Substitutions in a minibinder against a HAD family hydrolase

The target is a HAD family hydrolase from Chloroflexota, or possibly one domain of it.

Target sequence: MNVFFDVDYTIISVDGSLRPGVKEVFQRLVNEGHRIYIWSGMGVRWREVRYHNLEPFVSGVYEKPLDVFDDALDRLGITEEPDAVIDDFPEIVEHYGGIVCRPYFFYNPHDTEMERIYDIIKTLSSNGRPDDPAFRPGRKRPGPG

Starting binder: QSIREELIEEIEEVFEELMRMRGGGGSPSRRERRAEQVREELEGMPDDELIEMLEHMQERLEERRR

A model of the two together, with the target as the first chain:
């Protein structure tokens, strides 16, 4: 799956600290055949990707749409379709499908949200249906009707 | 309770300053939603965690001001 992670308050706190478990979960996702993308409304965040040594896991870094999601990928030059969006803002997750995570505002070495995110992705990649309330199926995927 | 409220308010001030120093963008409505989320999280924390968090955040703020 193409997995798109937001930056601020999803993987990085307000003071720039990396959420616990990001590297470990990113490594597992890559080993299991997923592609990881980073996107942000604050621009193309390669500086933070390099600062936290995330480069080995990341297939691309993009600007994120903040609203008006119809045709947003084309407007932003994003060629990869998101299969799951991980974000603390529910609107973008509800559009593309994915996981509404608990925001990571402050440094907390005991935060375990990355493991919850991994467990949901593992269920999705096994053709299961997650029953975790953080999961959103998305609106952009066409239904049978 | 007023001491706890003062801790929460001080943490909120440091959070806002750190956001500003990162070049915090976004719409006024997104910033307002962030402020509400931060307040809710802080109100759910024990006092000892609030104290440790404030100390950590003040250190980060001082480092960025240098």

All structures and binding outcomes here come from a predictive model, and none has been measured.

1. The starting binder is the first baseline. Its R22, in helix 1, forms a salt bridge with target D8 and hydrogen-bonds to the backbone of S13 and V14, but lies near the like-charged R45. What does R22→L do? Prediction: binding is about unchanged, and the baseline stays. Leucine only grazes target D8, V14 and M42, while binder R33 picks up target P90. Relief from repulsion may offset the lost polar bonds.

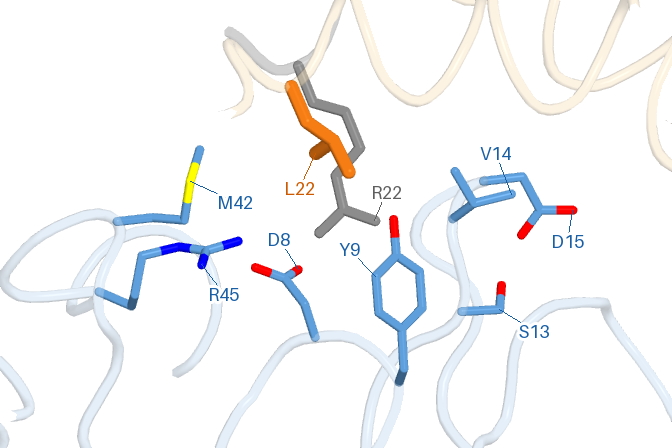
R22→L near target D8, S13, V14 and R45, with the old side chain gray, the new one orange and target residues blue. Throughout, dashed lines are the polar contacts of just the one model drawn; some don't hold up in repeat predictions, and the text doesn't count them.

2. Binder H56, in helix 3, hydrogen-bonds to target D15 and rests against Y107. How does H56→R fare? Prediction: it is expected to help, and the variant becomes the baseline. Arginine keeps the Y107 contact and forms a salt bridge with D15, although binder R64 loses its hydrogen bond to the D15 backbone. A full positive charge probably suits the aspartate better than a mostly neutral histidine does.

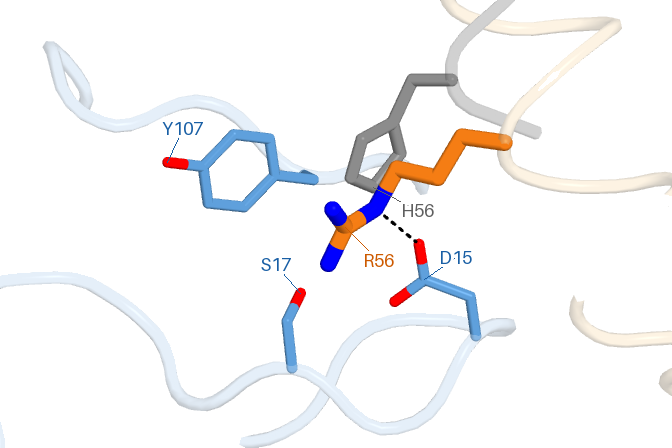
H56→R with target D15, S17 and Y107.

3. Binder E12, in helix 1, has no lasting contact with the target. Does reversing its charge with E12→K matter? Prediction: the variant is less likely to bind and is dropped. Lysine makes no lasting contact either, so the contacts offer no explanation. The cause might lie in overall charge or in interactions within the binder.

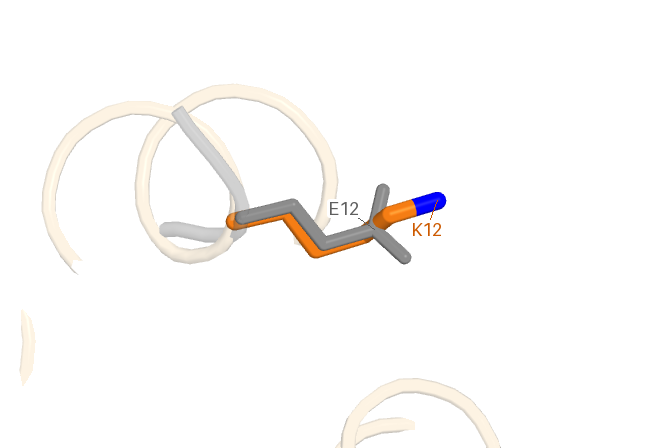
E12→K, with no target residue near enough to be drawn.

4. In helix 2, binder R34 lies against target Y9 and forms a salt bridge with D88. What follows from R34→D? Prediction: it impairs binding, so the baseline stands. Aspartate touches target F105 instead, and the binder shifts. Binder F15 loses target Y9 and F106, while binder R22 gains a salt bridge with target D6 and nears the positive K64. A negative charge facing target D88 plausibly drives the rearrangement.

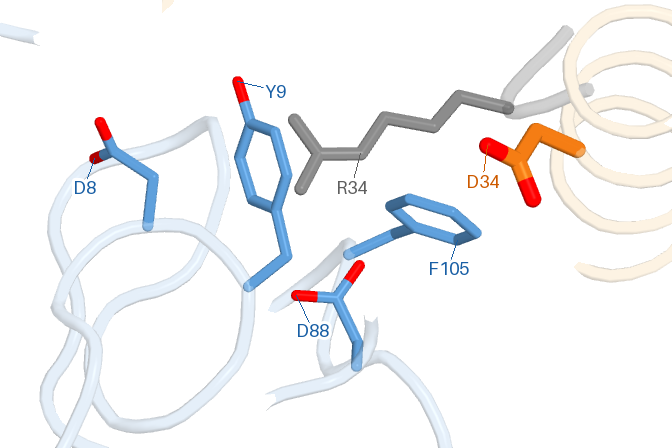
R34→D with target D8, Y9, D88 and F105.

5. Binder R22 now nestles against target D8, V14 and M42, with its salt bridge and backbone hydrogen bonds intact. What happens with R22→K, which keeps the charge? Prediction: it is expected to hurt, and arginine stays. Lysine retains the polar bonds and the nearness to target R45, but packs only against V14. Since leucine was tolerated on the earlier baseline with even less contact, the lost packing does not clearly explain this result.

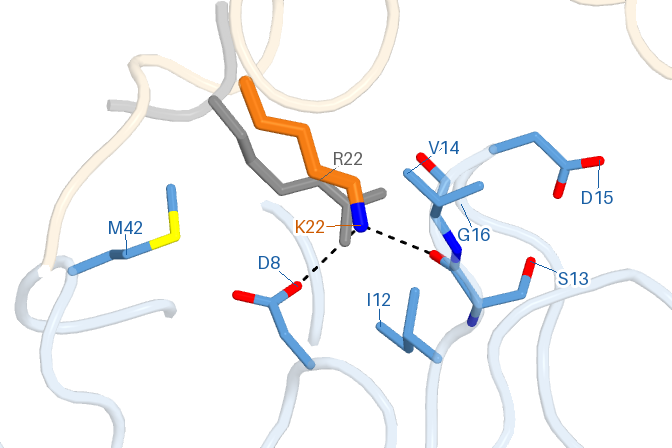
R22→K with nearby target residues including D8, S13, V14 and M42.

6. Binder F15, in helix 1, sits among target Y9, V14, F105 and F106. How does the larger ring of F15→W affect binding? Prediction: the variant is far less likely to bind and is set aside. Of those partners, tryptophan reaches only V14. Its shape probably fits this hydrophobic site poorly, leaving the target's aromatic rings without a close partner here.

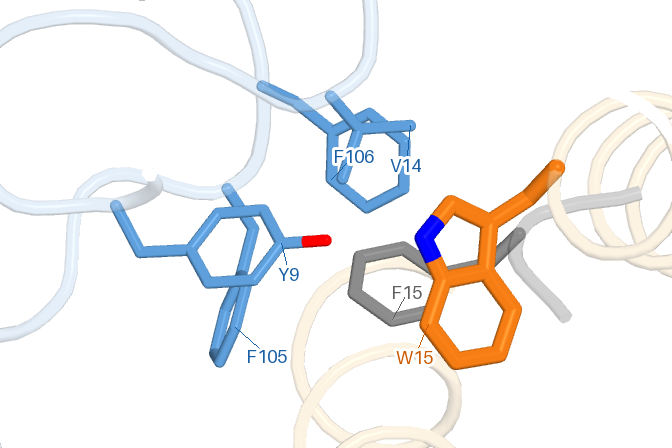
F15→W with target Y9, V14, F105 and F106.

7. Binder V38, in helix 2, touches target F105 and F106. What comes of shrinking it with V38→A? Prediction: binding improves, and this variant is the new baseline. Alanine still meets both rings. Binder R34 gains target F105 and binder M45 gains F106, though binder F15 loses target Y9. The smaller side chain may let the rings settle closer to the binder, and alanine also favors a helix more than valine does.

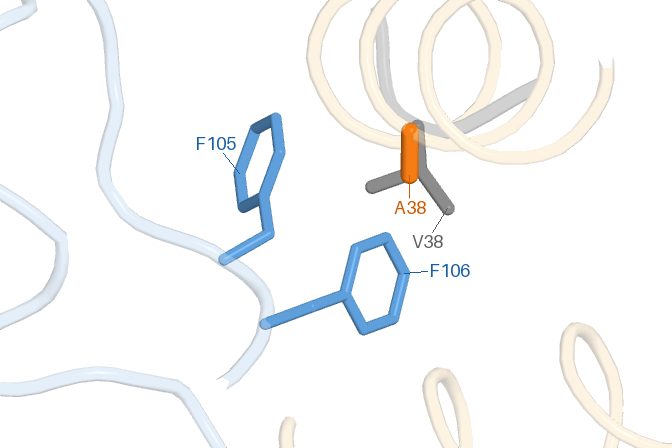
V38→A with target F105 and F106.

8. On this baseline, binder F15 contacts target V14, F105 and F106. What is the effect of the smaller, nonaromatic side chain in F15→L? Prediction: it greatly impairs binding, and phenylalanine is retained. Leucine, like tryptophan, touches only V14. Hydrophobicity alone seems insufficient, and reaching both target rings probably takes phenylalanine's particular size and flat shape.

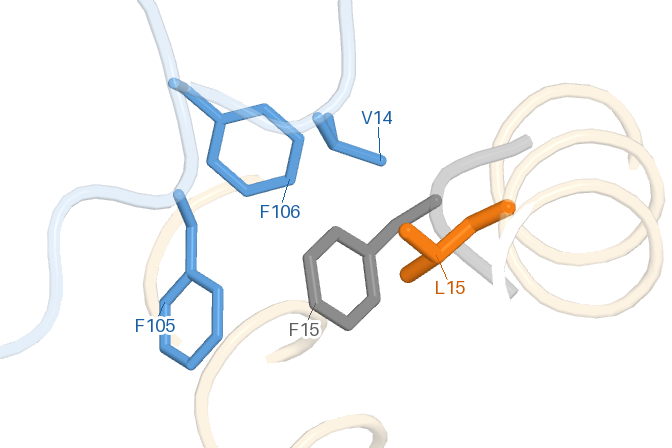
F15→L with target V14, F105 and F106.

9. Binder E41, in helix 2, leans on target F106. What does E41→V change by replacing the acid with a hydrophobic group? Prediction: the variant is about as likely to bind as the baseline, which stays. Valine touches the same ring. The contact probably needs only a few side-chain carbons, which either residue can supply.

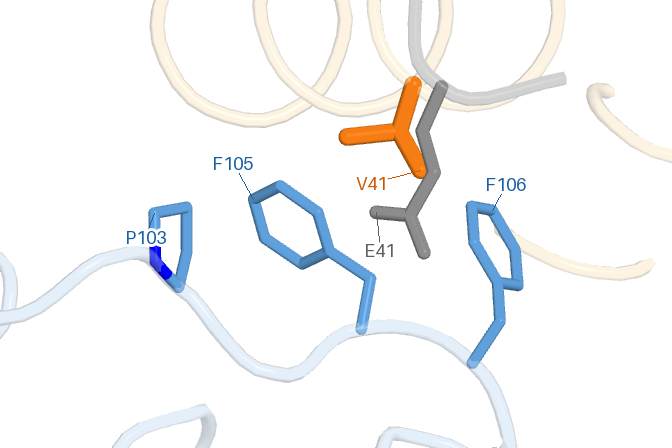
E41→V with target P103, F105 and F106.

10. Binder R30, in helix 2, lies against target F89. How does R30→Y, which offers that ring an aromatic partner, turn out? Prediction: it is expected to hurt badly and is not adopted. Tyrosine still touches F89, so the contacts leave the drop unexplained. Arginine's flexibility may matter, or its charge near an acidic part of the target.

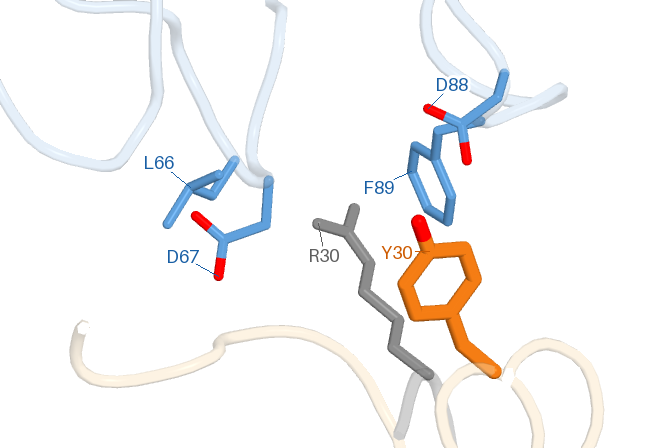
R30→Y with target L66, D67, D88 and F89.

11. Binder M53, in helix 3, packs against target F106. What does the shorter, polar side chain of M53→N bring? Prediction: the variant is more likely to bind and takes over as the baseline. Asparagine gives up F106 and hydrogen-bonds to the backbone of target Y107. Binder E52 now touches that tyrosine, and binder M57 reaches target V14. A directional bond to the backbone may help seat helix 3 against the target.

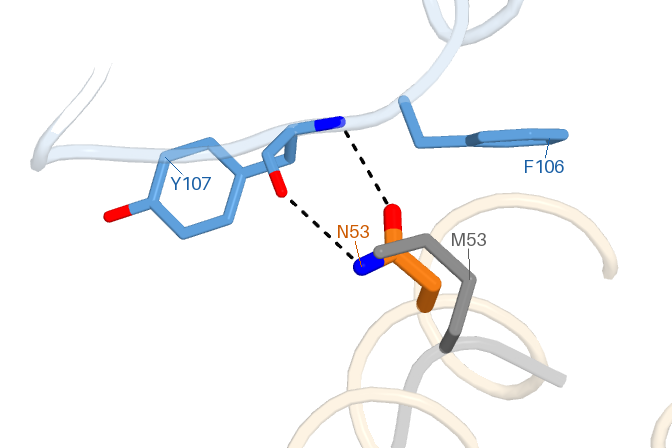
M53→N with target F106 and Y107.

12. Binder R60, in helix 3, touches target D15 without forming a salt bridge. Does trimming it with R60→A make a difference? Prediction: binding stays much the same, and the baseline is unchanged. Alanine still touches D15, while binder R56 loses its packing against that residue but keeps the salt bridge. With R56 pairing with the aspartate, the charge of R60 seems dispensable.

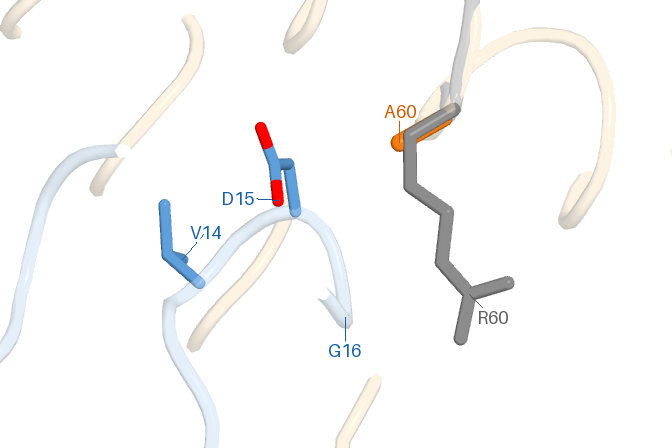
R60→A with target V14, D15 and G16.

13. Binder Q37, in helix 2, rests on target F105. How does the more hydrophobic Q37→M compare? Prediction: it is expected neither to help nor to hurt, so glutamine remains. Methionine keeps F105 and adds target P103. The extra contact may be too peripheral to matter.

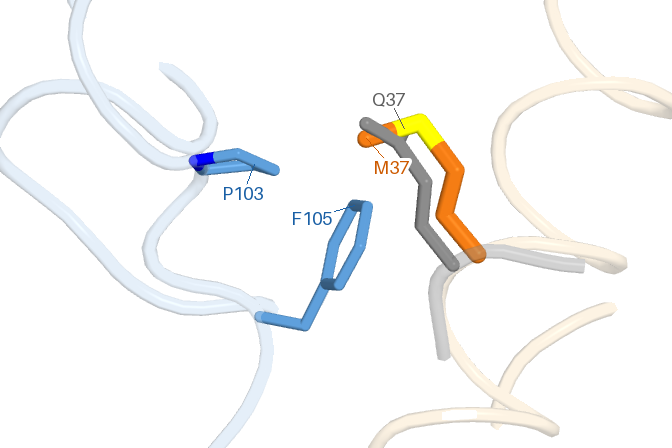
Q37→M with target P103 and F105.

14. Binder R56 packs against target D15 and Y107 and forms a salt bridge with D15. What happens when R56→Y puts a ring there? Prediction: the variant is much less likely to bind, and the baseline holds. Tyrosine touches both residues but cannot form the salt bridge. Together with arginine's advantage over histidine, this suggests that the charge pairing matters more than packing alone.

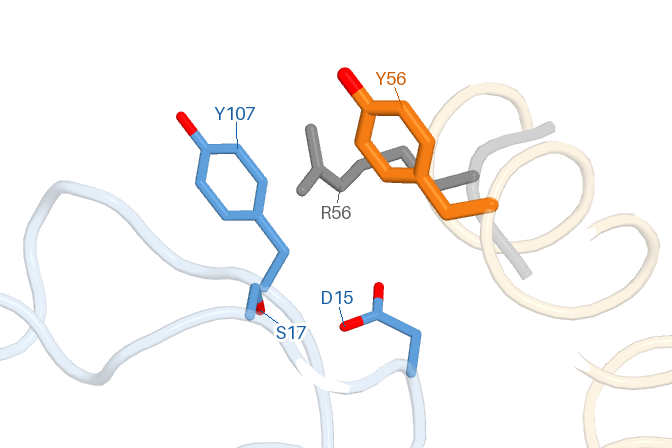
R56→Y with target D15, S17 and Y107.

15. Binder R34 now contacts target Y9, F89 and F105, as well as forming its salt bridge with D88. What results from R34→K? Prediction: there is little change in binding, and arginine is kept. Lysine holds on to Y9 and F105 but loses F89 and the salt bridge. Those lost interactions appear to contribute little on this baseline.

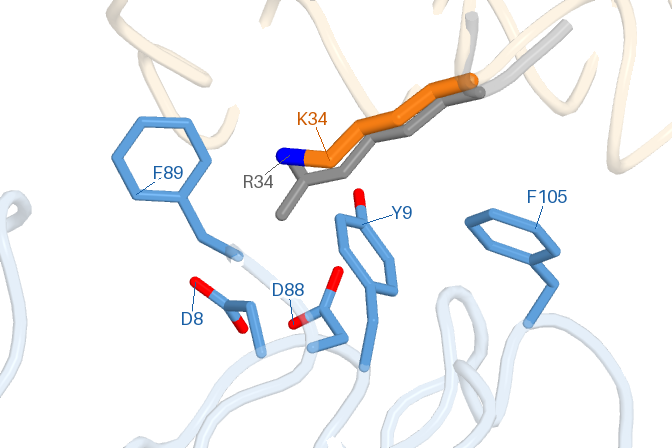
R34→K with target D8, Y9, D88, F89 and F105.

16. Binder R34 still lies against target Y9, F89 and F105 and pairs with D88. What if R34→N shortens it and removes the charge? Prediction: the variant is about as likely to bind as the baseline, which is retained. Asparagine touches only F105, and binder R22 gains target M42. Asparagine is close in size to aspartate, so the earlier predicted penalty probably came from adding negative charge, although that variant had a different baseline.

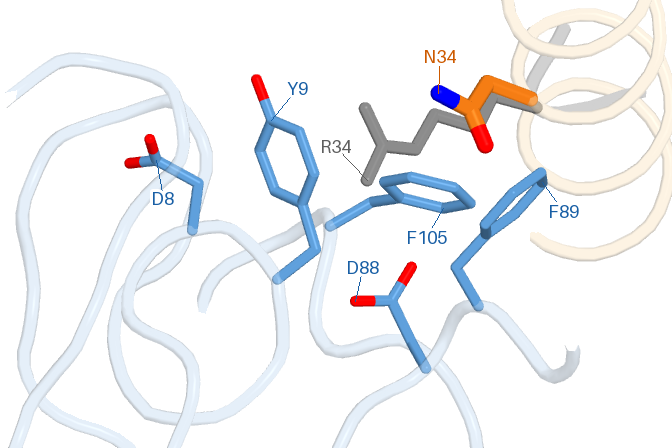
R34→N with target D8, Y9, D88, F89 and F105.

The best design overall carries H56→R, V38→A and M53→N. By the model, it is far more likely to bind than the starting binder, and its interface is predicted with confidence.

Final binder: QSIREELIEEIEEVFEELMRMRGGGGSPSRRERRAEQAREELEGMPDDELIENLERMQERLEERRR

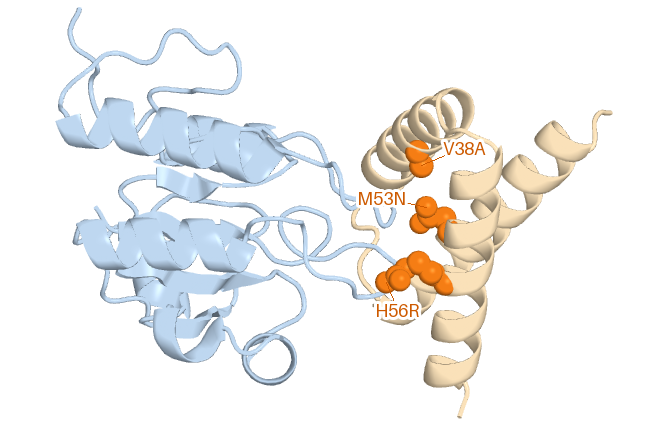
The final complex, with the target pale blue, the binder pale orange and the side chains that differ from the start as orange spheres.

The predictions favor a binder that fits closely around target V14, F105 and F106. That means phenylalanine at binder position 15, where both a larger and a smaller hydrophobic residue are expected to hurt badly, and a small alanine at position 38. Binder I11, L18, L42, M45 and M57 also line this patch, but were never varied.

Around that patch, the model favors specific polar partners: arginine at binder position 56 for target D15, and asparagine at 53 for the backbone of target Y107. It also prefers arginine to tyrosine at binder position 30, beside target F89, and arginine to lysine at 22, beside target D8, although leucine is tolerated there.

Binder positions 37, 41 and 60 accept the substitutions tried with little predicted change, and 34 accepts lysine or asparagine. The predictions argue against a negative charge at 34, near target D88, tyrosine in place of the arginines at 30 and 56, and lysine at 12, even though that position has no lasting contact with the target.